# Side-chain chemistry of a minibinder against a DUF4468 domain

A binding site made largely of β-strands poses a mixed chemical problem: nonpolar side chains lie next to hydroxyl, acidic and basic groups, and a partner must cover the former without stranding the latter. The site examined here belongs to a DUF4468 domain-containing protein from Chitinophagales, and the partner is a helical minibinder of 63 residues. Every structure and effect described is predicted, and none rests on a binding measurement.

Target sequence: MKQLLIFSGILLIFSNAFAQKSLPSPPVLPRNPDDNKVYYKEISQTDGVERAELMKRAMNWVHHYYKNPTGIINLSDSINGVIILKPQFVTYRVKDDIKVQASMIRYTLTLGFKDGGKYRYEIKDINLKADSYFPLEKLFDENDPNVADHYNTLSEADRTFQELIKGLKKGMDMPSEKIKKDEW

Starting binder sequence: MSLIDKLQKELDPEMFMSILQDILKEGDFSEEEKKELKAKAKAGKLTDEDKERLEEAFEKLFE

Predicted complex (target, then binder):
Amino acid sequence: MKQLLIFSGILLIFSNAFAQKSLPSPPVLPRNPDDNKVYYKEISQTDGVERAELMKRAMNWVHHYYKNPTGIINLSDSINGVIILKPQFVTYRVKDDIKVQASMIRYTLTLGFKDGGKYRYEIKDINLKADSYFPLEKLFDENDPNVADHYNTLSEADRTFQELIKGLKKGMDMPSEKIKKDEW
Amino acid sequence: MSLIDKLQKELDPEMFMSILQDILKEGDFSEEEKKELKAKAKAGKLTDEDKERLEEAFEKLFE
């Protein structure tokens, strides 16, 4: 009778070891070295295009990429070559084989333009819509009981931003007088 | 109106300060100058010279 109790203690020890091996790996997103926040920035070049044309291309891309472009433009300054947007998008998860909303992510997109074909994009201030300020970086907490869903949200956000950047660069290469509906 | 004035007028205060921080990081400002310019911006006391320096620093974002 006493030997049965000893075997039960050993079994519990094994259960803990297997649980630790199931933890998900955190996704890798670009970080600003100054504050360690998630941050996408690049200076790109379109050969010899003047600021006014760069800005037309960017506005055309904004109007094709976003469903409510006028609602998200916070500043458009053609004199100084600046566009600032506060867009948002929804991430999803699967629950019981149904795609449901996981989070609404908000961000600031700043576009800058310079004669000679230089333009700059910056994506920062990335946060989740919540009752209080919820920066994206909170989703990296490996000790959160929802860590698997959080890491999926981070991966989906990174994919969304990478696709955004790719689409922006394509739009900046398209002359404003040649843009047609089927080329987006 | 200057770029800095447009930013401050058209953006909410938190967004304006975020963009101002980016400009300050890319410009040739000491840490003490950055603190002073942020405080002046919050107080509505940026001079025309301050705004010109900030606009020059904005151009450095492309370098």

All mutations are in the binder. Each candidate is made from, and compared with, the parent sequence, meaning the best design up to that point.

## Helix 2 and its partner positions

The first candidate combines I19Q in helix 2 with E59D in helix 4, and computed binding goes up. Like the isoleucine it replaces, binder Gln19 lies against target Ile84, but its amide adds a hydrogen bond to target Thr110. Binder Glu59 forms a salt bridge with target Arg51, whereas the shorter Asp59 pairs with target Lys114. Binder Phe62 also gains contact with target Lys118. Either mutation could account for the improvement, and both enter the parent sequence.

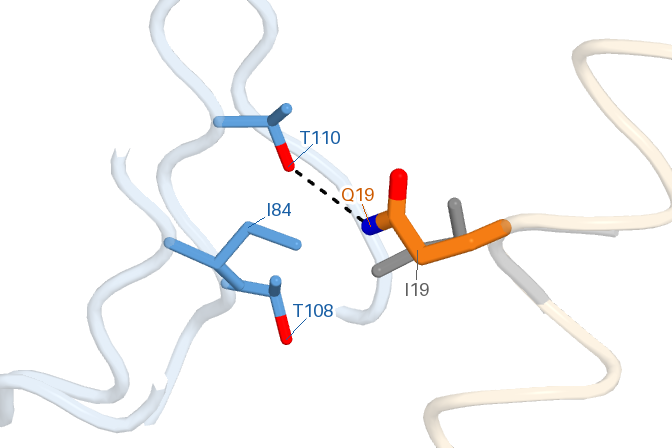
I19Q beside target Ile84, Thr108 and Thr110, with the old side chain gray, the new one orange and target residues blue. The close-ups each come from a single predicted structure, whose polar contacts are dashed; the description keeps to bonds found in a majority of the models.

L11F, in the loop after helix 1, together with K25E in helix 2, is expected to reduce affinity sharply. No reliable complex is predicted. In the parent, binder Leu11 rests on target Ile84, and binder Lys25 forms a salt bridge with target Asp34. The ring may fit poorly, and the glutamate would put an acid opposite an acid, but the two effects cannot be separated. Neither mutation is kept.

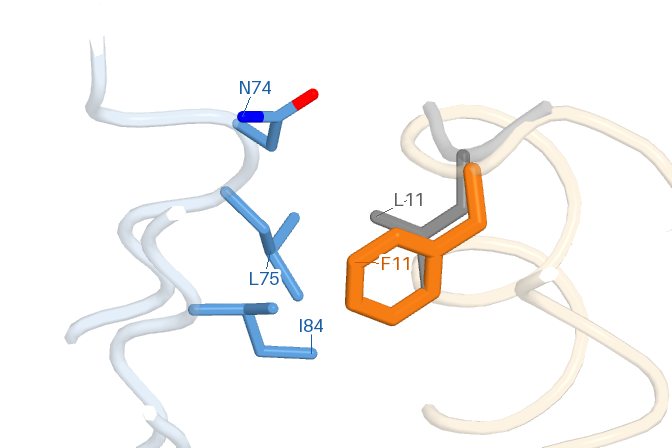
L11F laid onto the earlier design's pose, with target Asn74, Leu75 and Ile84.

With D22S in helix 2, the candidate is far superior by the score. Binder Asp22 makes a salt bridge with target Lys124 but also sits close to the like-charged target Glu122. Serine hydrogen-bonds to both, and binder Lys25 picks up a hydrogen bond to target Asn32. A neutral hydroxyl can donate and accept, so it probably serves this oppositely charged pair without the repulsion that aspartate incurs. Ser22 joins the parent sequence.

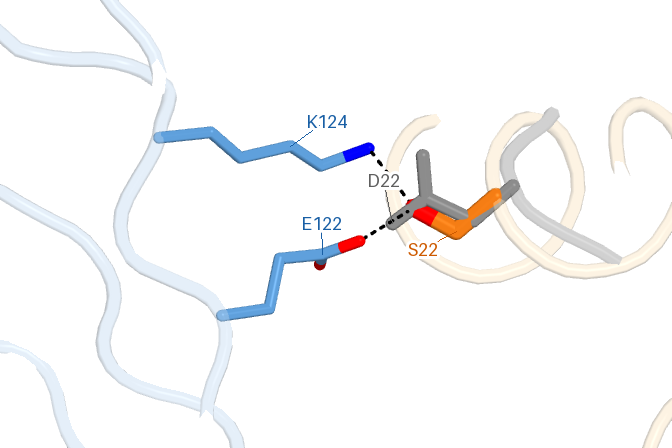
D22S with target Glu122 and Lys124.

Pairing Q19Y with L61F in helix 4 gives what is expected to be a much weaker binder. The model finds no convincing placement for it. In the parent, binder Gln19 touches target Ile84 and hydrogen-bonds to Thr110, while binder Leu61 lies along target Arg120 and bonds to it through the backbone. One or both aromatic rings may be too bulky, and the pair is dropped.

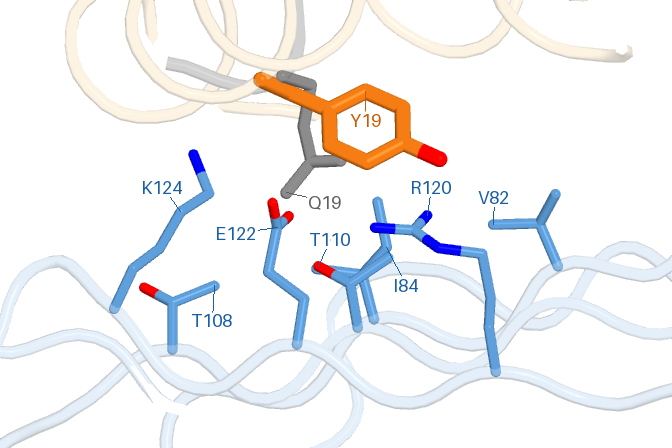
Q19Y among target Val82, Ile84, Thr108, Thr110, Arg120, Glu122 and Lys124.

## The terminal helices

F62Y, near the end of helix 4, lowers computed binding. Binder Phe62 nestles against target Gly112, Phe113, Lys114, Lys118 and Arg120. Tyrosine keeps most of this, including the backbone hydrogen bond to Lys118, and adds a hydrogen bond to the backbone of target Phe113, though it no longer packs against Lys118. The new bond may not repay the cost of taking a hydroxyl out of water. Phenylalanine stays.

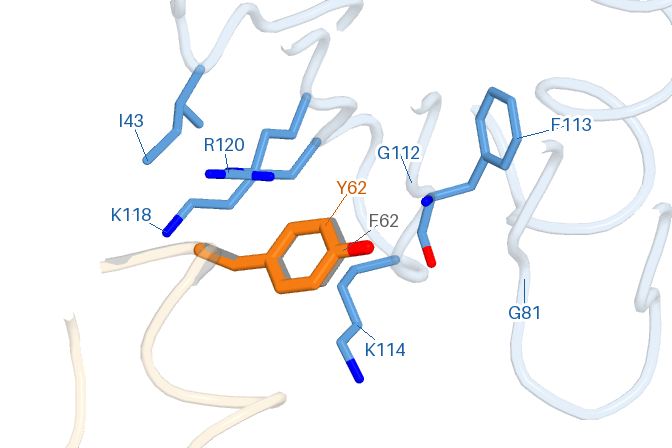
F62Y with target Ile43, Gly112, Phe113, Lys114, Lys118 and Arg120.

At the start of helix 1, L3K is expected to reduce affinity by a large margin. Lysine touches target Asn80 just as leucine does, but contacts shift elsewhere. Binder Met15 leaves target Asn74 for Ile84 and Thr108, binder Leu11 gains target Leu75, and binder Lys25 stops packing against target Asp34. A charge in place of a nonpolar group may unsettle how the binder sits, although the local contact does not explain so large a loss. The mutation is rejected.

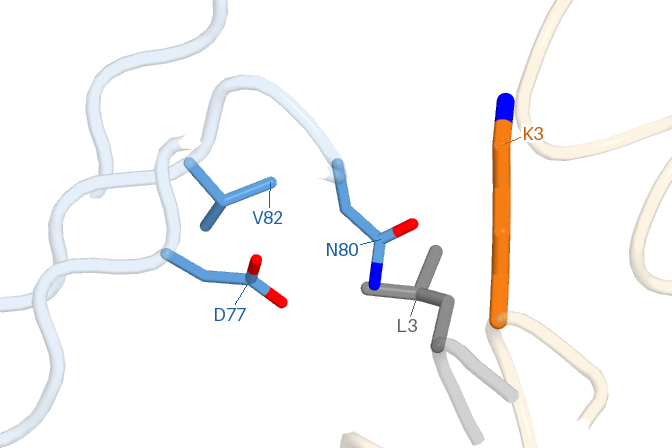
L3K near target Asp77, Asn80 and Val82.

A turn further along the helix, K6F proves inferior by the score. Both side chains reach target Leu75 and Asp77, but only lysine forms a salt bridge with the aspartate. Binder Leu11 and Met15 also slip away from target Asn74, toward Leu75 and toward Ile84 and Thr108 respectively. Covering a carboxylate with a ring that offers no countercharge is a plausible cause, and the parent retains Lys6.

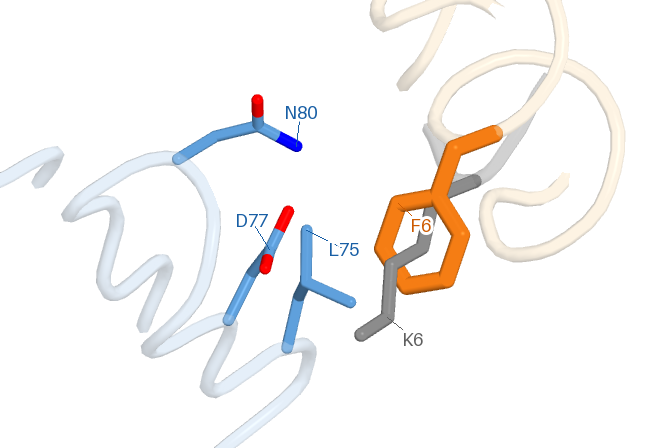
K6F with target Leu75, Asp77 and Asn80.

Computed binding goes down with L61I in helix 4. Isoleucine still touches target Arg120, but the backbone hydrogen bond made by binder Leu61 disappears, while binder Phe62 gains contact with target Tyr119. Branching next to the main chain may shift the end of the helix enough to break that bond. Leucine is kept.

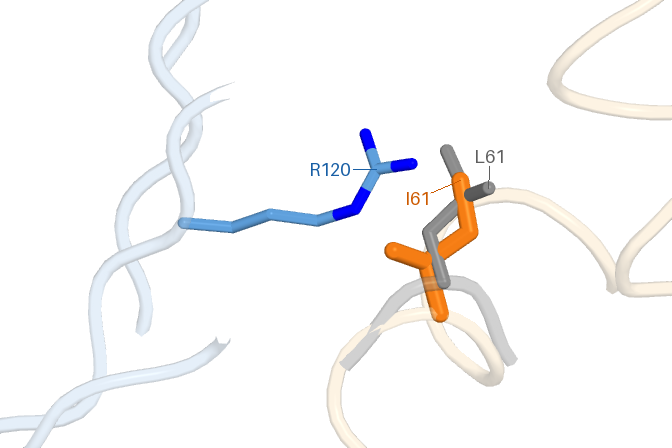
L61I beside target Arg120.

## The first loop and the chain ends

The candidate carrying L11Q and D59E is expected to be a far weaker binder. It has no dependable predicted pose. In the parent, binder Leu11 contacts target Asn74 and Ile84, and binder Asp59 pairs with target Lys114. The first mutation swaps a hydrocarbon for an amide, while the second only lengthens an acid. That makes L11Q the likelier cause, though this candidate alone cannot show it. Both are discarded.

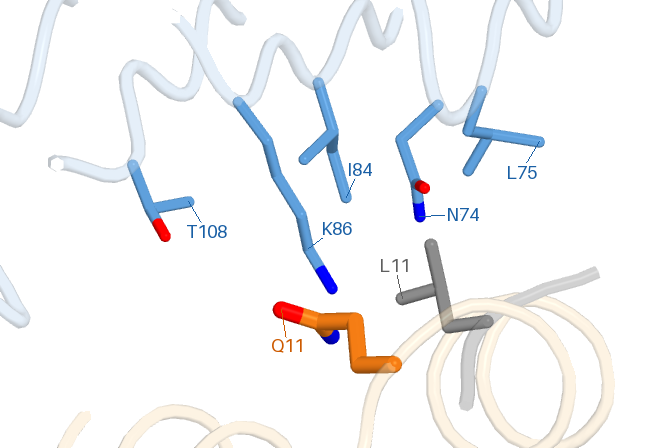
L11Q with target Asn74, Leu75, Ile84, Lys86 and Thr108.

E63L, at the binder's C-terminus, is inferior by the score. Glutamate and leucine alike only graze target Ile43, so the added hydrocarbon finds no real packing. The contacts do not explain the decline, and Glu63 remains.

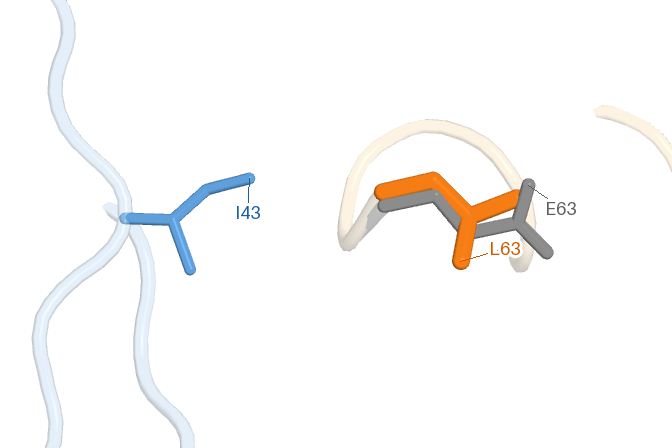
E63L near target Ile43.

L3T in helix 1 is expected to reduce affinity. Threonine keeps leucine's contact with target Asn80 and adds a hydrogen bond to it, and the backbone of binder Met1 bonds to the same residue. Such bonds at the edge of an interface compete with water and may be worth little. Since both lysine and threonine fall short, the position appears to favor leucine's nonpolar bulk, which the parent keeps.

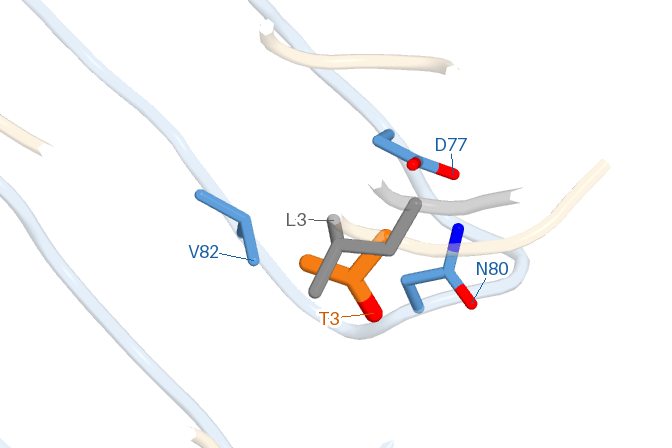
L3T with target Asp77, Asn80 and Val82.

D12M, in the loop before helix 2, leaves computed binding essentially unchanged. Binder Asp12 forms a salt bridge with target Lys86 in the starting design but makes only a marginal contact in the current parent. Methionine has no persistent partner on the target. There seems to be little to lose or gain here, and the mutation is not adopted.

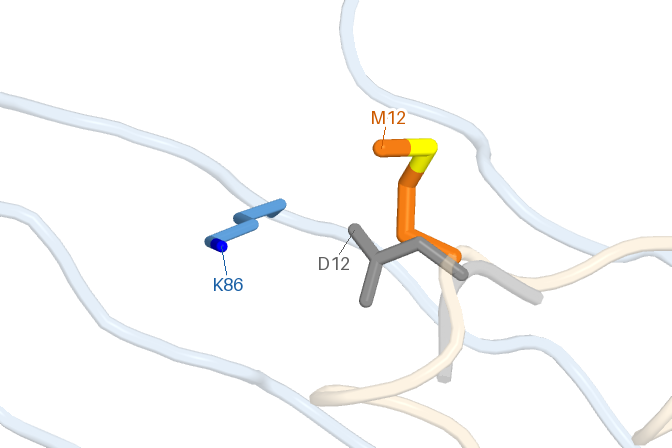
D12M near target Lys86.

## Positions facing Lys114 and Ile84 of the target

On its own, D59E is level with the parent by the score. Glutamate makes the same salt bridge with target Lys114 as aspartate, so the length of the acid seems unimportant. This points to L11Q as the cause of the loss when the two are combined. It also suggests that I19Q supplies the first candidate's gain, although the surrounding sequence has since changed. Asp59 stays.

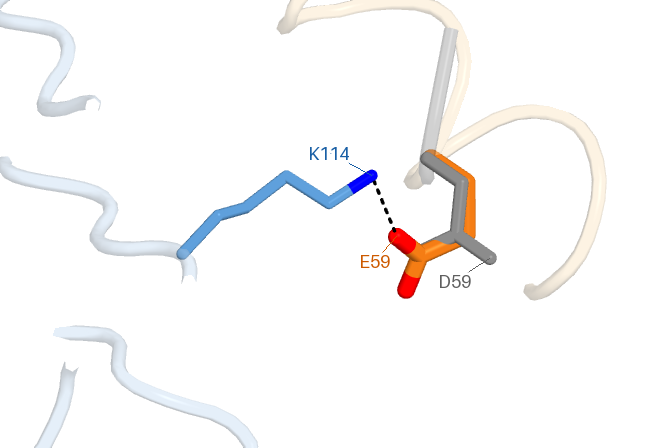
D59E with target Lys114.

With L11M, computed binding falls steeply. Binder Leu11 sits against target Asn74 and Ile84, whereas the methionine variant cannot be placed on the target with confidence. Methionine is nonpolar and of similar size, so hydrophobicity alone appears insufficient. Leucine's branched shape may be needed to fit the target or to organize the binder's loop, which would also agree with the candidates containing phenylalanine or glutamine here. Leu11 is retained.

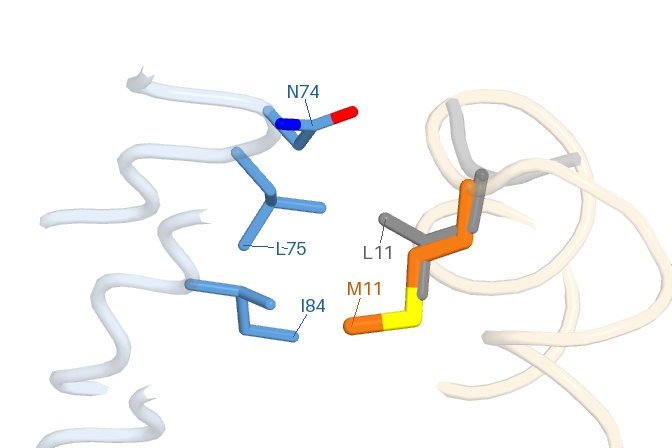
L11M laid onto the earlier design's pose, with target Asn74, Leu75 and Ile84.

Q19R combined with D59R is expected to reduce affinity greatly. No credible bound arrangement emerges. Binder Arg19 would replace the amide bonded to target Thr110 with a long cation, in a region that includes target Ile84 and Lys124. Binder Arg59 would turn the salt bridge with target Lys114 into a meeting of like charges. Either could be responsible, and neither is carried forward.

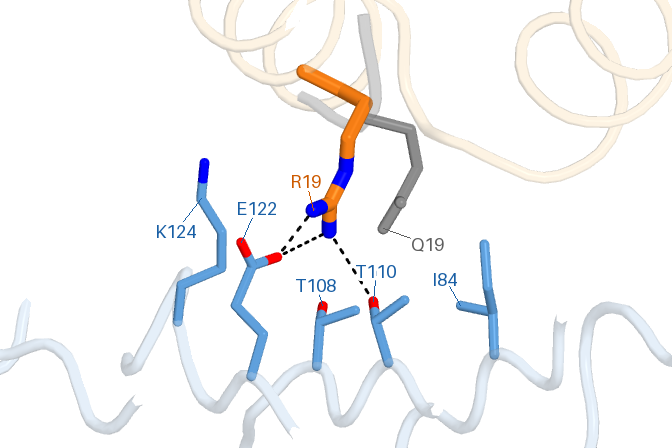
Q19R among target Ile84, Thr108, Thr110, Glu122 and Lys124.

## Around Val82 and Leu75 of the target

F58L in helix 4 makes no appreciable difference to computed binding. Binder Phe58 touches target Val82, while the smaller leucine has no lasting target contact. Binder Leu3 now reaches Val82 and binder Phe62 reaches target Tyr119, but binder Leu11 and Lys25 lose their packing against target Ile84 and Asp34 respectively. These changes may offset one another, and the parent is unaltered.

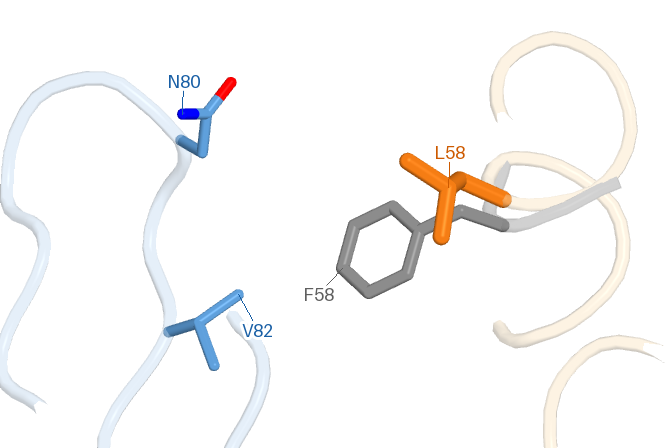
F58L near target Asn80 and Val82.

The F58M candidate is expected to bind about as well as the parent. Methionine also gives up the contact with target Val82, and binder Phe62 again gains target Tyr119. Together, the two replacements suggest that the ring at position 58 contributes little on balance. Neither improves on it, so Phe58 remains.

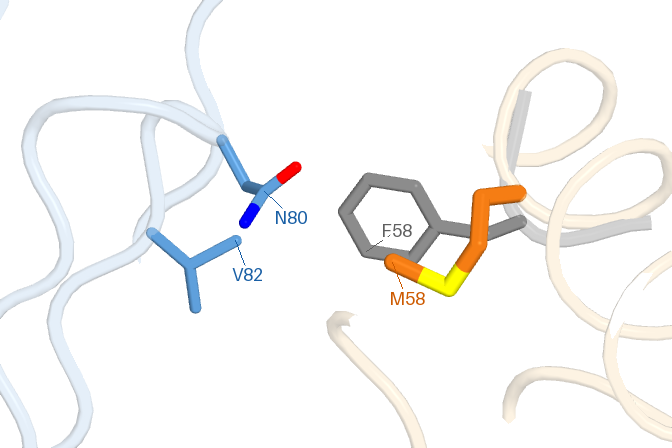
F58M near target Asn80 and Val82.

L7M in helix 1 is expected to enhance affinity. In the parent, binder Leu7 only brushes target Leu75 and Ile84. Methionine settles against Leu75, and binder Leu3 gains contact with target Val82. The longer, more flexible side chain probably closes a gap over this nonpolar patch. Met7 enters the parent sequence.

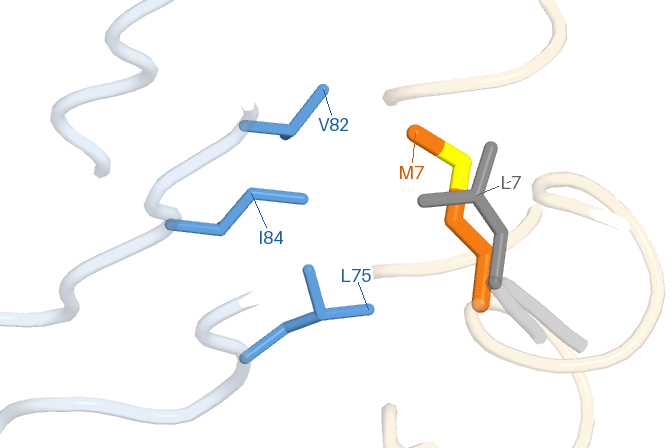
L7M with target Leu75, Val82 and Ile84.

## The resulting interface

The best design overall carries L7M, I19Q, D22S and E59D. Its computed binding is far above that of the starting design, and its interface is predicted with confidence.

Final binder sequence: MSLIDKMQKELDPEMFMSQLQSILKEGDFSEEEKKELKAKAKAGKLTDEDKERLEEAFDKLFE

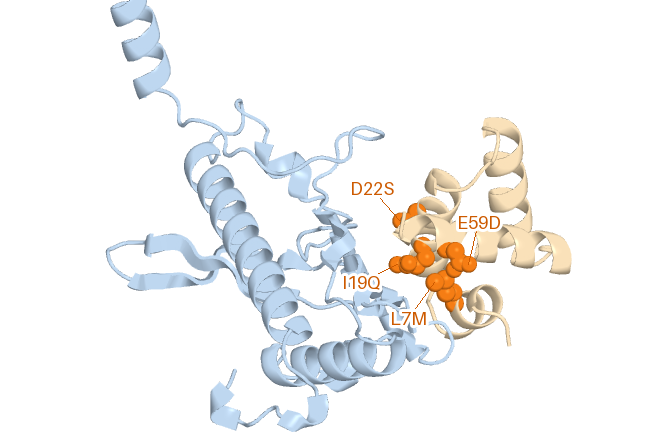
The whole final complex, with the target pale blue, the binder pale orange and side chains that differ from the start shown as orange spheres.

The predictions favor closely fitted nonpolar side chains over target Leu75, Val82 and Ile84: leucine at binder position 3, methionine at 7 and leucine at 11. Position 11 appears especially strict, since even methionine fails there. In helix 4, they favor binder Leu61, with its backbone bond to target Arg120, and the plain phenyl ring of binder Phe62 against the target's Gly112 to Lys114 stretch.

Along helix 2, neutral hydrogen-bonding groups are preferred. Binder Ser22, between target Glu122 and Lys124, gives the largest predicted gain, and binder Gln19 suits the boundary between target Ile84 and Thr110. Binder Met15 and Ser18 also contact the target but are untested. Charges fit where they meet an opposite charge: binder Lys6 with target Asp77, binder Lys25 with target Asp34, and either acid at binder position 59 with target Lys114. Positions 12 and 58 tolerate the replacements tried.

The predictions argue against an acid beside target Glu122, polar residues at binder position 3, phenylalanine at 6, isoleucine at 61 and leucine at 63. Large residues at 19 and charge reversals at 25 or 59 are also suspect, though these appear only in paired mutations. An extra hydrogen bond is not enough by itself, as binder Thr3 and Tyr62 each add one and still lower computed binding.